# Side-chain substitutions in a minibinder against a Chromadorea LYR protein

The target was a Complex 1 LYR protein domain-containing protein from Chromadorea, or possibly one domain of it.

Target sequence: MASSISRATWVQLYKDLHRAAREFPQYNYREFSKRRIRDYFVENRNVTDQEELVKLYKFGKDQLAAIKRQTTISKLLPASKLVIEQ

Starting binder, 92 residues: SSSGFSAAELARIVRAEIDAIAREIREREPPGGPDGQEALAVLADLRRKVEEVERRPDGTREELRRAVEEAIRRMPKSQSFLGLELFAVQLS

The predicted pose of the binder on its target:
């Protein structure tokens, strides 16, 4: 049985990415992430090749994992700043 | 940490992210693909620069940010961009 990525699955990935990005405590990180997620879906909205779509989906899942790693890190930082030179 | 992270601590965190991204690239790309090879080379160079900043007693967030931004400029668009871009934002 051939595997294909449904429209509902793409919508769920979009929602998951935004939900994960909302966990950043910093406003500028949330806004940056929101813009980049939107741009990614817009830039690839016309892709129809199934092999390419599978690669794009895996890339999107890897980005979701990256956001989750980085929100964990950002929650360990002071609320509005990085303090590097201590 | 009540005060935040030192430059050395941030460098170690960035190195861990570099390693995670490199692993993701290897899992997505066929061995020897040109974008994959270029991306891994960019990450290796970035890793070396980050380690250099970590070693220096006067290493700074600004130096880390510049290294990450340079890696972003060199990274093929088909590769993991959110991981490095978010660090550039965090370090600015």
């Amino acid at each position: 049985m051939a595997s294909s990525i449904s429209r509902a699955t793409w919508v769920q990935l979009y929602k998951d990415l935004h939900r994960a990005a909302r966990e950043f405590p910093q406003y500028n990180y949330r806004e940056f992430s929101k813009r980049r997620i939107r741009d990614y879906f817009v830039e690839n909205r016309n892709v129809t090749d199934q092999e390419e779509l599978v690669k794009l989906y895996k890339f999107g899942k890897d980005q979701l994992a990256a956001i989750k790693r980085q929100t964990t890190i950002s929650k360990l930082l002071p609320a509005s700043k990085l303090v590097i030179e201590q | 940490s009540s005060s935040g992270f030192s430059a050395a601590e941030l460098a170690r965190i960035v190195r861990a992210e570099i390693d995670a991204i490199a692993r993701e690239i290897r899992e997505r790309e066929p061995p020897g693909g040109p974008d994959g090879q270029e991306a891994l080379a960019v990450l290796a160079d970035l890793r070396r620069k980050v380690e250099e900043v970590e070693r220096r007693p006067d290493g700074t967030r600004e130096e880390l940010r510049r290294a990450v931004e340079e890696a972003i400029r060199r990274m093929p668009k088909s590769q993991s961009f959110l991981g490095l871009e978010l660090f550039a934002v965090q370090l600015s």

The site on the target was mostly helical. It combined aromatic residues (F24, Y29, F32, F59) and aliphatic ones (I67, I73, L76, L77) with the polar Q63 and Q70 and the charged R36, K58, D62 and R69. The binder met it with helices 1 and 4 and nearby loops.

All structures and binding effects described here were computed, and none was measured. Each step altered the parent, the best binder up to that point.

## 1. E17->R

Binder E17, in helix 1, formed a salt bridge with target R69. Put simply, E17->R was predicted to make the binder stick less tightly, and the parent was kept. The variant could not be placed reliably, but arginine probably turned an attraction to R69 into repulsion.

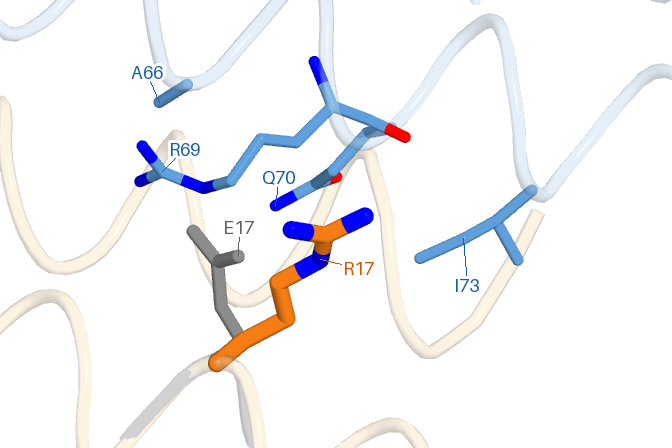
E17->R overlaid on the parent's pose, with the old side chain gray, the new one orange, and target A66, R69, Q70 and I73 blue. Dashes in these pictures mark polar contacts in a single prediction; the text counts only contacts that most of the models share.

## 2. Q90->D

Binder Q90, in helix 4, lay against target Y29 and shared a backbone hydrogen bond with it. With Q90->D applied, predicted binding was reduced, so glutamine stayed. No dependable structure emerged, though a shorter, charged side chain may suit this aromatic neighbor poorly.

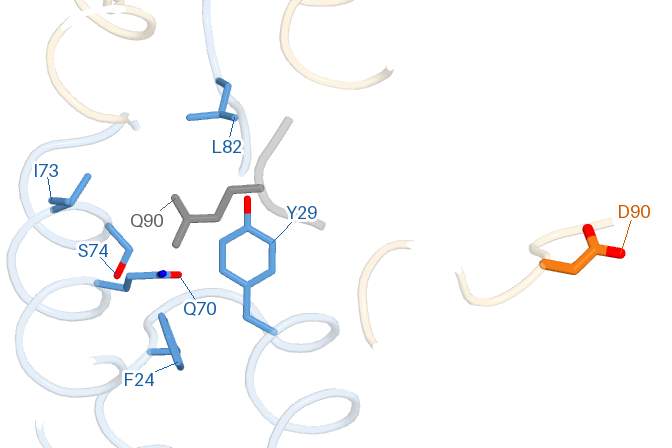
Q90->D overlaid on the parent's pose, near target Y29, Q70 and S74.

## 3. Q79->V

The binder was changed by Q79->V, at a loop residue that only grazed target F59. What followed was a predicted impairment of binding, and the substitution was dropped. The variant's placement was uncertain, and so faint a contact did not explain the loss.

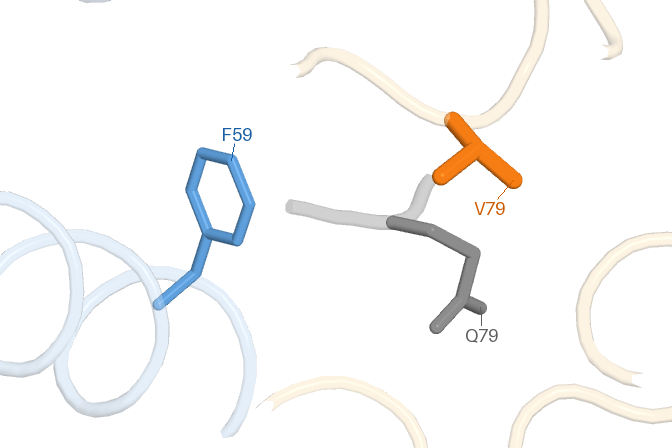
Q79->V beside target F59.

## 4. F81->L

In the same binder loop, F81 rested against target R36, Y40 and F59. In the computation, F81->L left the binder sticking about as before, and the parent was retained. A smaller hydrophobic residue may suffice here, although no reliable pose supported that reading.

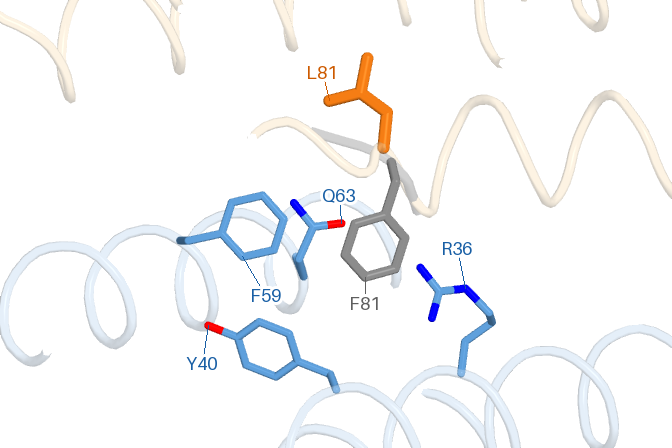
F81->L among target R36, Y40, F59 and Q63.

## 5. L82->Y

Binder L82, in helix 4, nestled among target F32, R36 and I67, with a backbone hydrogen bond to Q63. With L82->Y applied, modelled binding weakened, and leucine remained. The new contacts were unresolved, but tyrosine was plausibly too bulky or polar for this space.

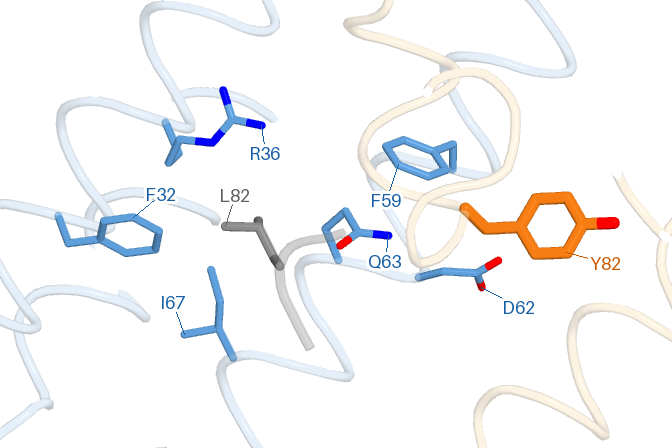
L82->Y overlaid on the parent's pose, with target F32, R36, Q63 and I67.

## 6. R28->I

Binder loop residue R28 touched target K58 and F59 and paired with the charge of D62. It was changed by R28->I, and predicted binding suffered, so the parent stood. Isoleucine cannot form a salt bridge, a possible explanation in the absence of a trustworthy structure.

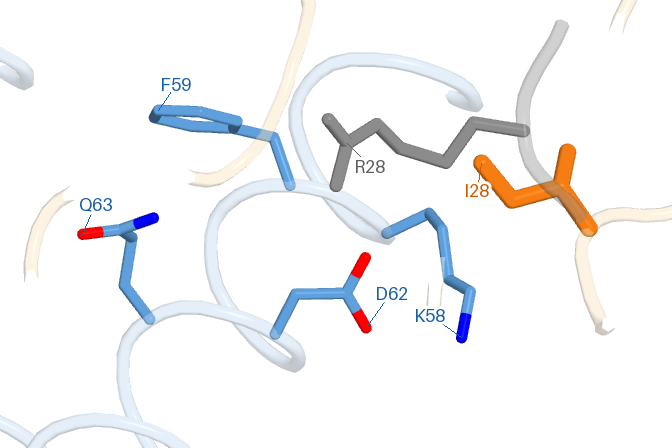
R28->I near target K58, F59 and D62.

## 7. E24->Y and E85->Q

Binder E24, in helix 1, formed a salt bridge with target R69 while lying against the like-charged D62. In helix 4, binder E85 bridged to target R36 and touched F32. Together, E24->Y and E85->Q were predicted to loosen binding, and neither was kept. The pose was unsettled. Losing two salt bridges was a likely cost, but the effects could not be separated.

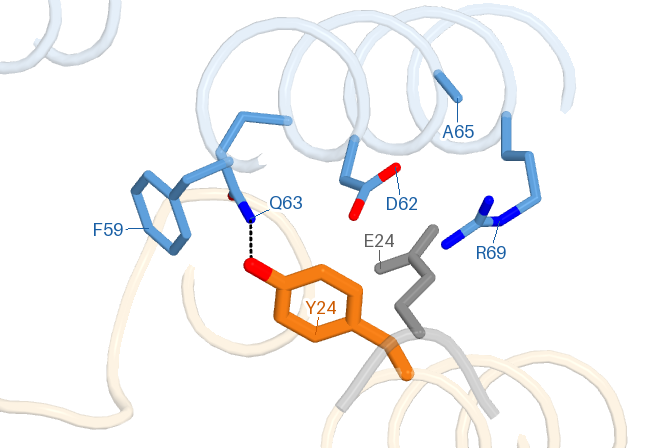
E24->Y with target D62, A65 and R69.

## 8. E17->F and T60->K

Binder E17 paired with target R69, whereas binder loop residue T60 had no lasting target contact. With E17->F and T60->K applied, computed binding declined, and both were discarded. No reliable pose resulted. As in step 1, the missing carboxylate may have mattered, although T60->K could have contributed.

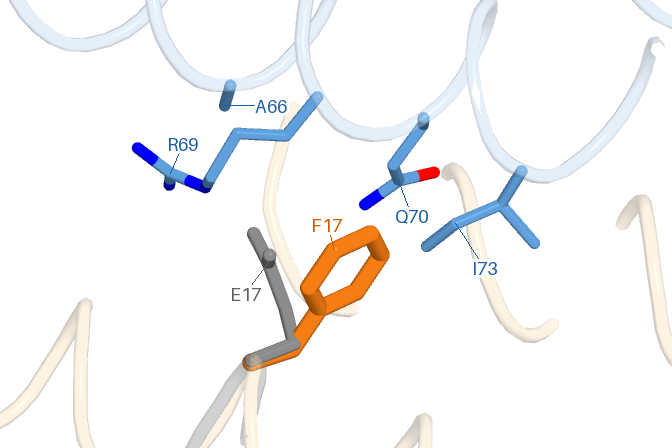
E17->F overlaid on the parent's pose, near target R69, Q70 and I73.

## 9. L86->Q

The binder was changed by L86->Q, where helix 4 pressed against target F24, F32 and Q70. Weaker predicted binding followed, and leucine was retained. The geometry remained uncertain, but a polar amide was probably a poor partner for two phenyl rings.

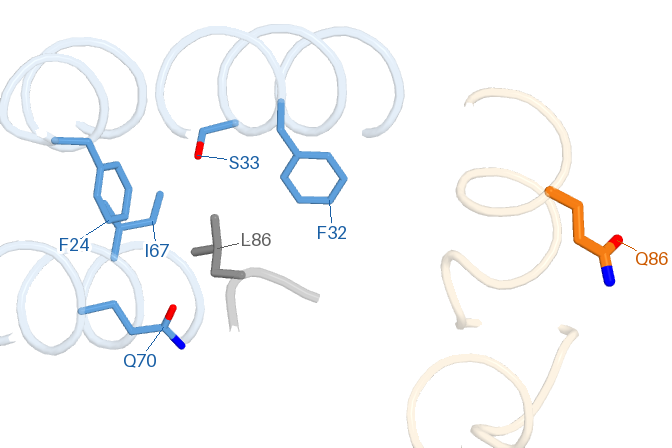
L86->Q overlaid on the parent's pose, with target F24, F32 and Q70.

## 10. V89->M

Binder V89, in helix 4, contacted only target Y29. Put simply, V89->M made the modelled binder stick far more tightly, and this variant became the parent.

Methionine reached target N28, Y29 and F32, and a backbone hydrogen bond to Y29 appeared. Elsewhere, binder E17 gained packing against target R69 and a hydrogen bond to Q70, while binder Q90 bonded to the backbone of target S74. The longer, flexible side chain probably covered aromatic surface beyond valine's reach and may have seated the whole interface better.

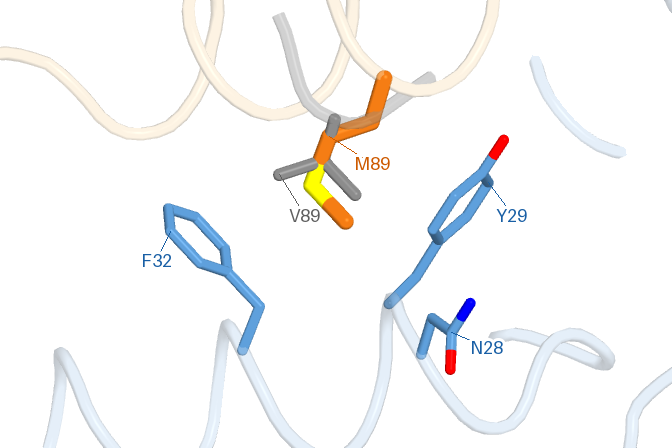
V89->M against target N28, Y29 and F32.

## 11. I21->W

Binder I21, in helix 1, made only glancing contact with target R69. With I21->W applied, predicted binding fell sharply, so isoleucine stayed. The variant had no dependable pose. The large indole may have crowded the nearby salt bridges or disturbed the binder's own packing.

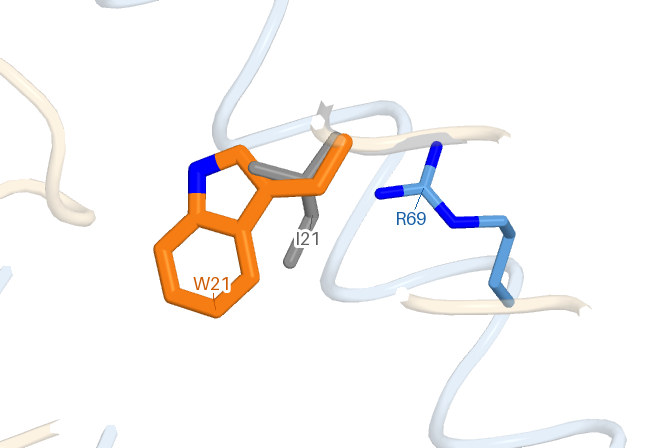
I21->W overlaid on the parent's pose, beside target R69.

## 12. F87->M

Binder F87, in helix 4, lay on target Q70 and I73, with a backbone hydrogen bond to Q70. It was changed by F87->M. What followed was enhanced predicted binding, and the substitution was carried forward.

Methionine kept the same contacts. Binder Q90 gained contact with target I73, while binder F5 lost contact with target P78. These shifts did not clearly explain the gain.

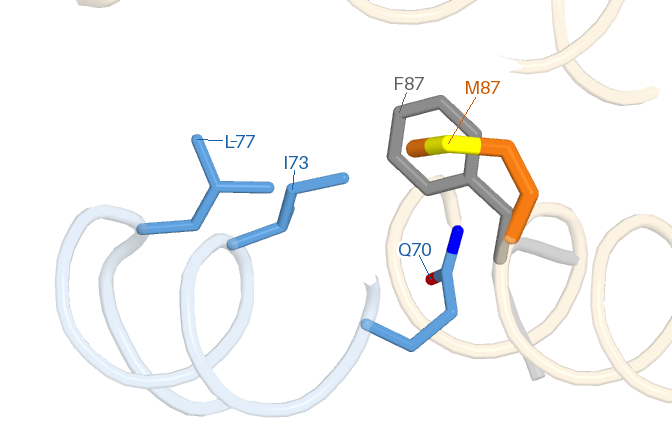
F87->M near target Q70, I73 and L77.

## 13. S2->M and R28->D

Binder S2, in the N-terminal loop, brushed target P78. Binder R28 still touched target K58 and F59 and bridged to D62. Together, S2->M and R28->D were predicted to tighten binding, and both entered the parent.

Binder M2 remained marginal, whereas D28 formed a salt bridge with target K58 despite the nearby negative charge of D62. Binder E24 gained a backbone hydrogen bond to target K58, binder Q79 settled against target F59, and binder Q90 traded target I73 for L77. Binder L10 and M87 lost contact with target L77 and I73, respectively. Unlike isoleucine in step 6, aspartate replaced one ion pair with another, which may have helped, although neither substitution was tested alone.

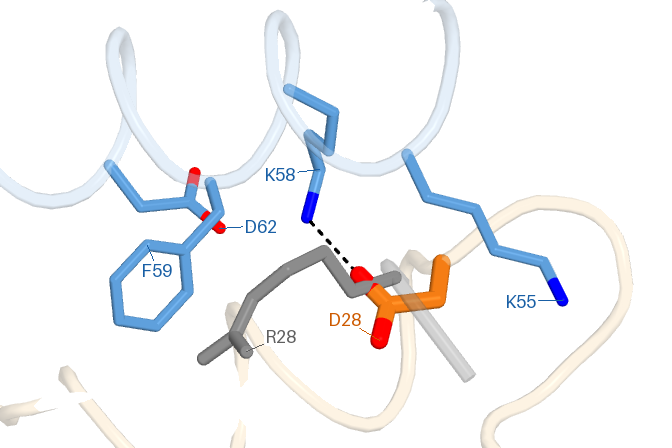
R28->D with target K55, K58, F59 and D62.

## 14. S80->Y and L82->H

Binder loop residue S80 skimmed target R36, F59 and Q63, while binder L82 sat against target R36, Q63 and I67. With S80->Y and L82->H applied, expected binding was greatly reduced, and the pair was rejected.

The tyrosine lay on target F59. The histidine hydrogen-bonded to target S33 and Q63 and still touched I67, but left R36. Read alongside step 5, this suggested that polar rings replace leucine poorly here, though S80->Y may have shared the blame.

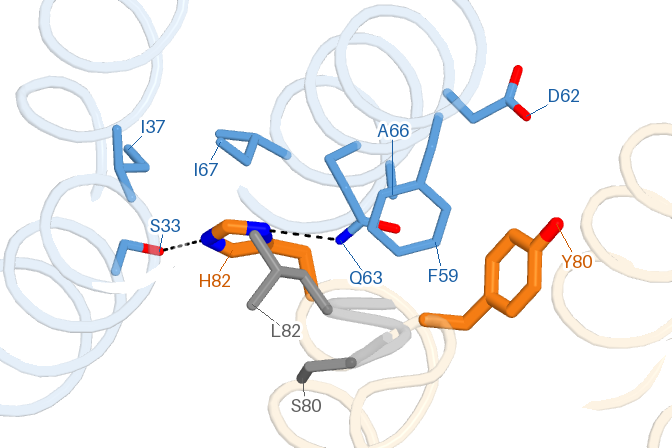
S80->Y and L82->H among target S33, F59, Q63 and I67.

## 15. M87->R and Q90->R

Binder M87 engaged target Q70. Binder Q90 touched target Y29, S74 and L77 and hydrogen-bonded to Q70 and S74. After M87->R and Q90->R, predicted binding was severely impaired, and the parent stood.

The binder adopted a different pose, in which R87 had no stable contact and R90 only grazed target Q86. Two long, positive side chains were probably ill suited to the original, uncharged patch.

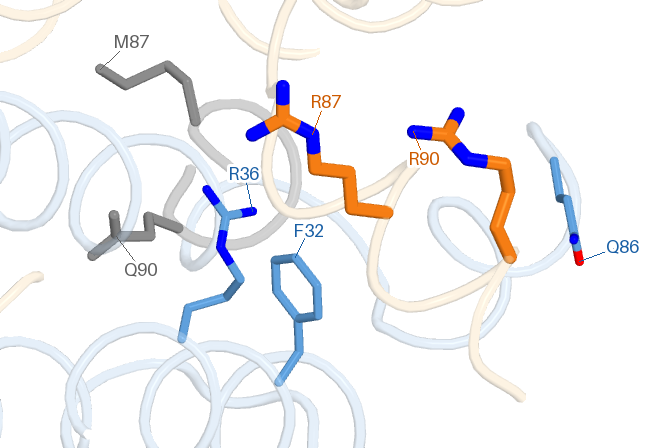
M87->R and Q90->R, with the parent overlaid on the new pose, and target F32, R36 and Q86.

## 16. M87->A

Binder M87 both rested on target Q70 and shared a backbone hydrogen bond with it. Put simply, M87->A was predicted to make the binder stick far less tightly, so methionine was kept. No secure pose was obtained, but alanine was probably too small to supply the packing that methionine or phenylalanine offered.

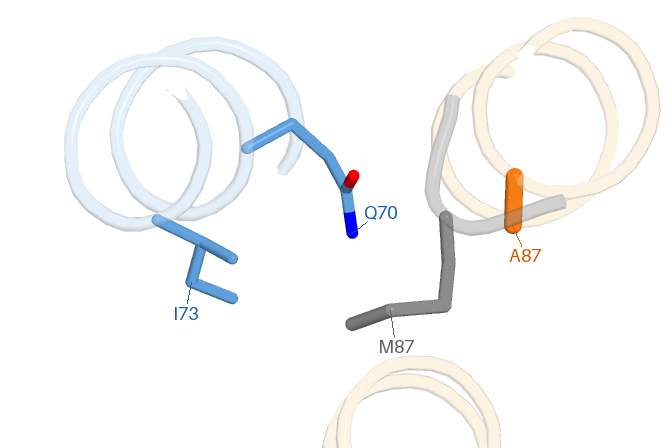
M87->A beside target Q70 and I73.

## 17. M2->A and L86->F

Binder M2 scarcely reached target P78, while binder L86 contacted target F24, F32 and Q70. With M2->A and L86->F applied, predicted binding was roughly maintained, and the parent was not replaced.

The alanine stayed peripheral, and the phenylalanine added target Y29 to leucine's contacts. Binder Q90 gained a backbone hydrogen bond to target Y29 but left L77, and binder M87 lost its bond to target Q70. These changes may have offset one another.

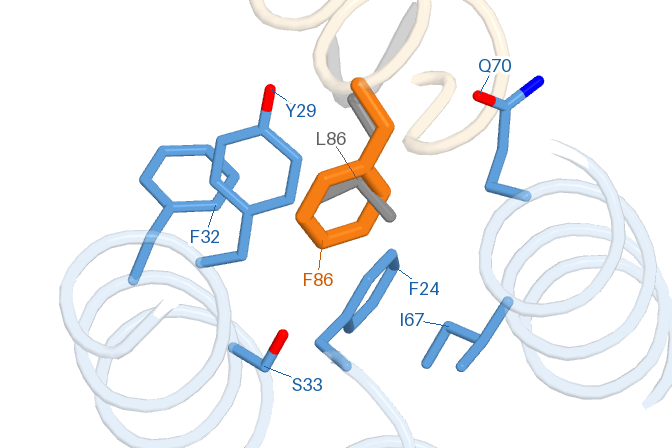
L86->F among target F24, Y29, F32 and Q70.

## The final design and the preferences of the site

The best design came from step 13 and carried S2->M, R28->D, F87->M and V89->M. Its predicted binding was far better than that of the start, and its interface was modelled with confidence.

Final sequence: SMSGFSAAELARIVRAEIDAIAREIREDEPPGGPDGQEALAVLADLRRKVEEVERRPDGTREELRRAVEEAIRRMPKSQSFLGLELMAMQLS

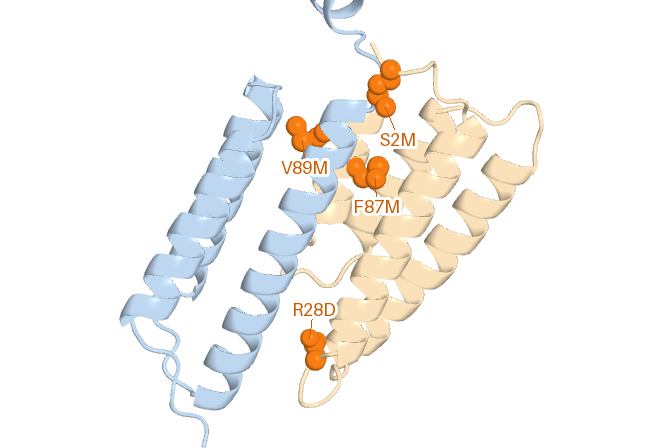
The final complex, with the target pale blue, the binder pale orange, and side chains that differ from the start as orange spheres.

The predictions favored a hydrophobic face on binder helix 4. Methionine at 89, against target Y29 and F32, gave the clearest gain, and methionine at 87, against target Q70, outperformed both phenylalanine and alanine. Leucine suited binder position 82, leucine or perhaps phenylalanine suited 86, and hydrogen-bonding glutamine suited 90. In the preceding loop, glutamine was preferred to valine at 79, while 81 accepted phenylalanine or leucine.

Around this face, the favored design matched acidic binder residues to basic target ones: E17 and E24 to R69, D28 to K58, and E85 to R36. Apart from E17, support for these came from paired substitutions. The predictions argued against removing these charges, and against tryptophan at binder position 21, polar rings at 82, glutamine at 86, aspartate at 90, and arginines at 87 and 90 together.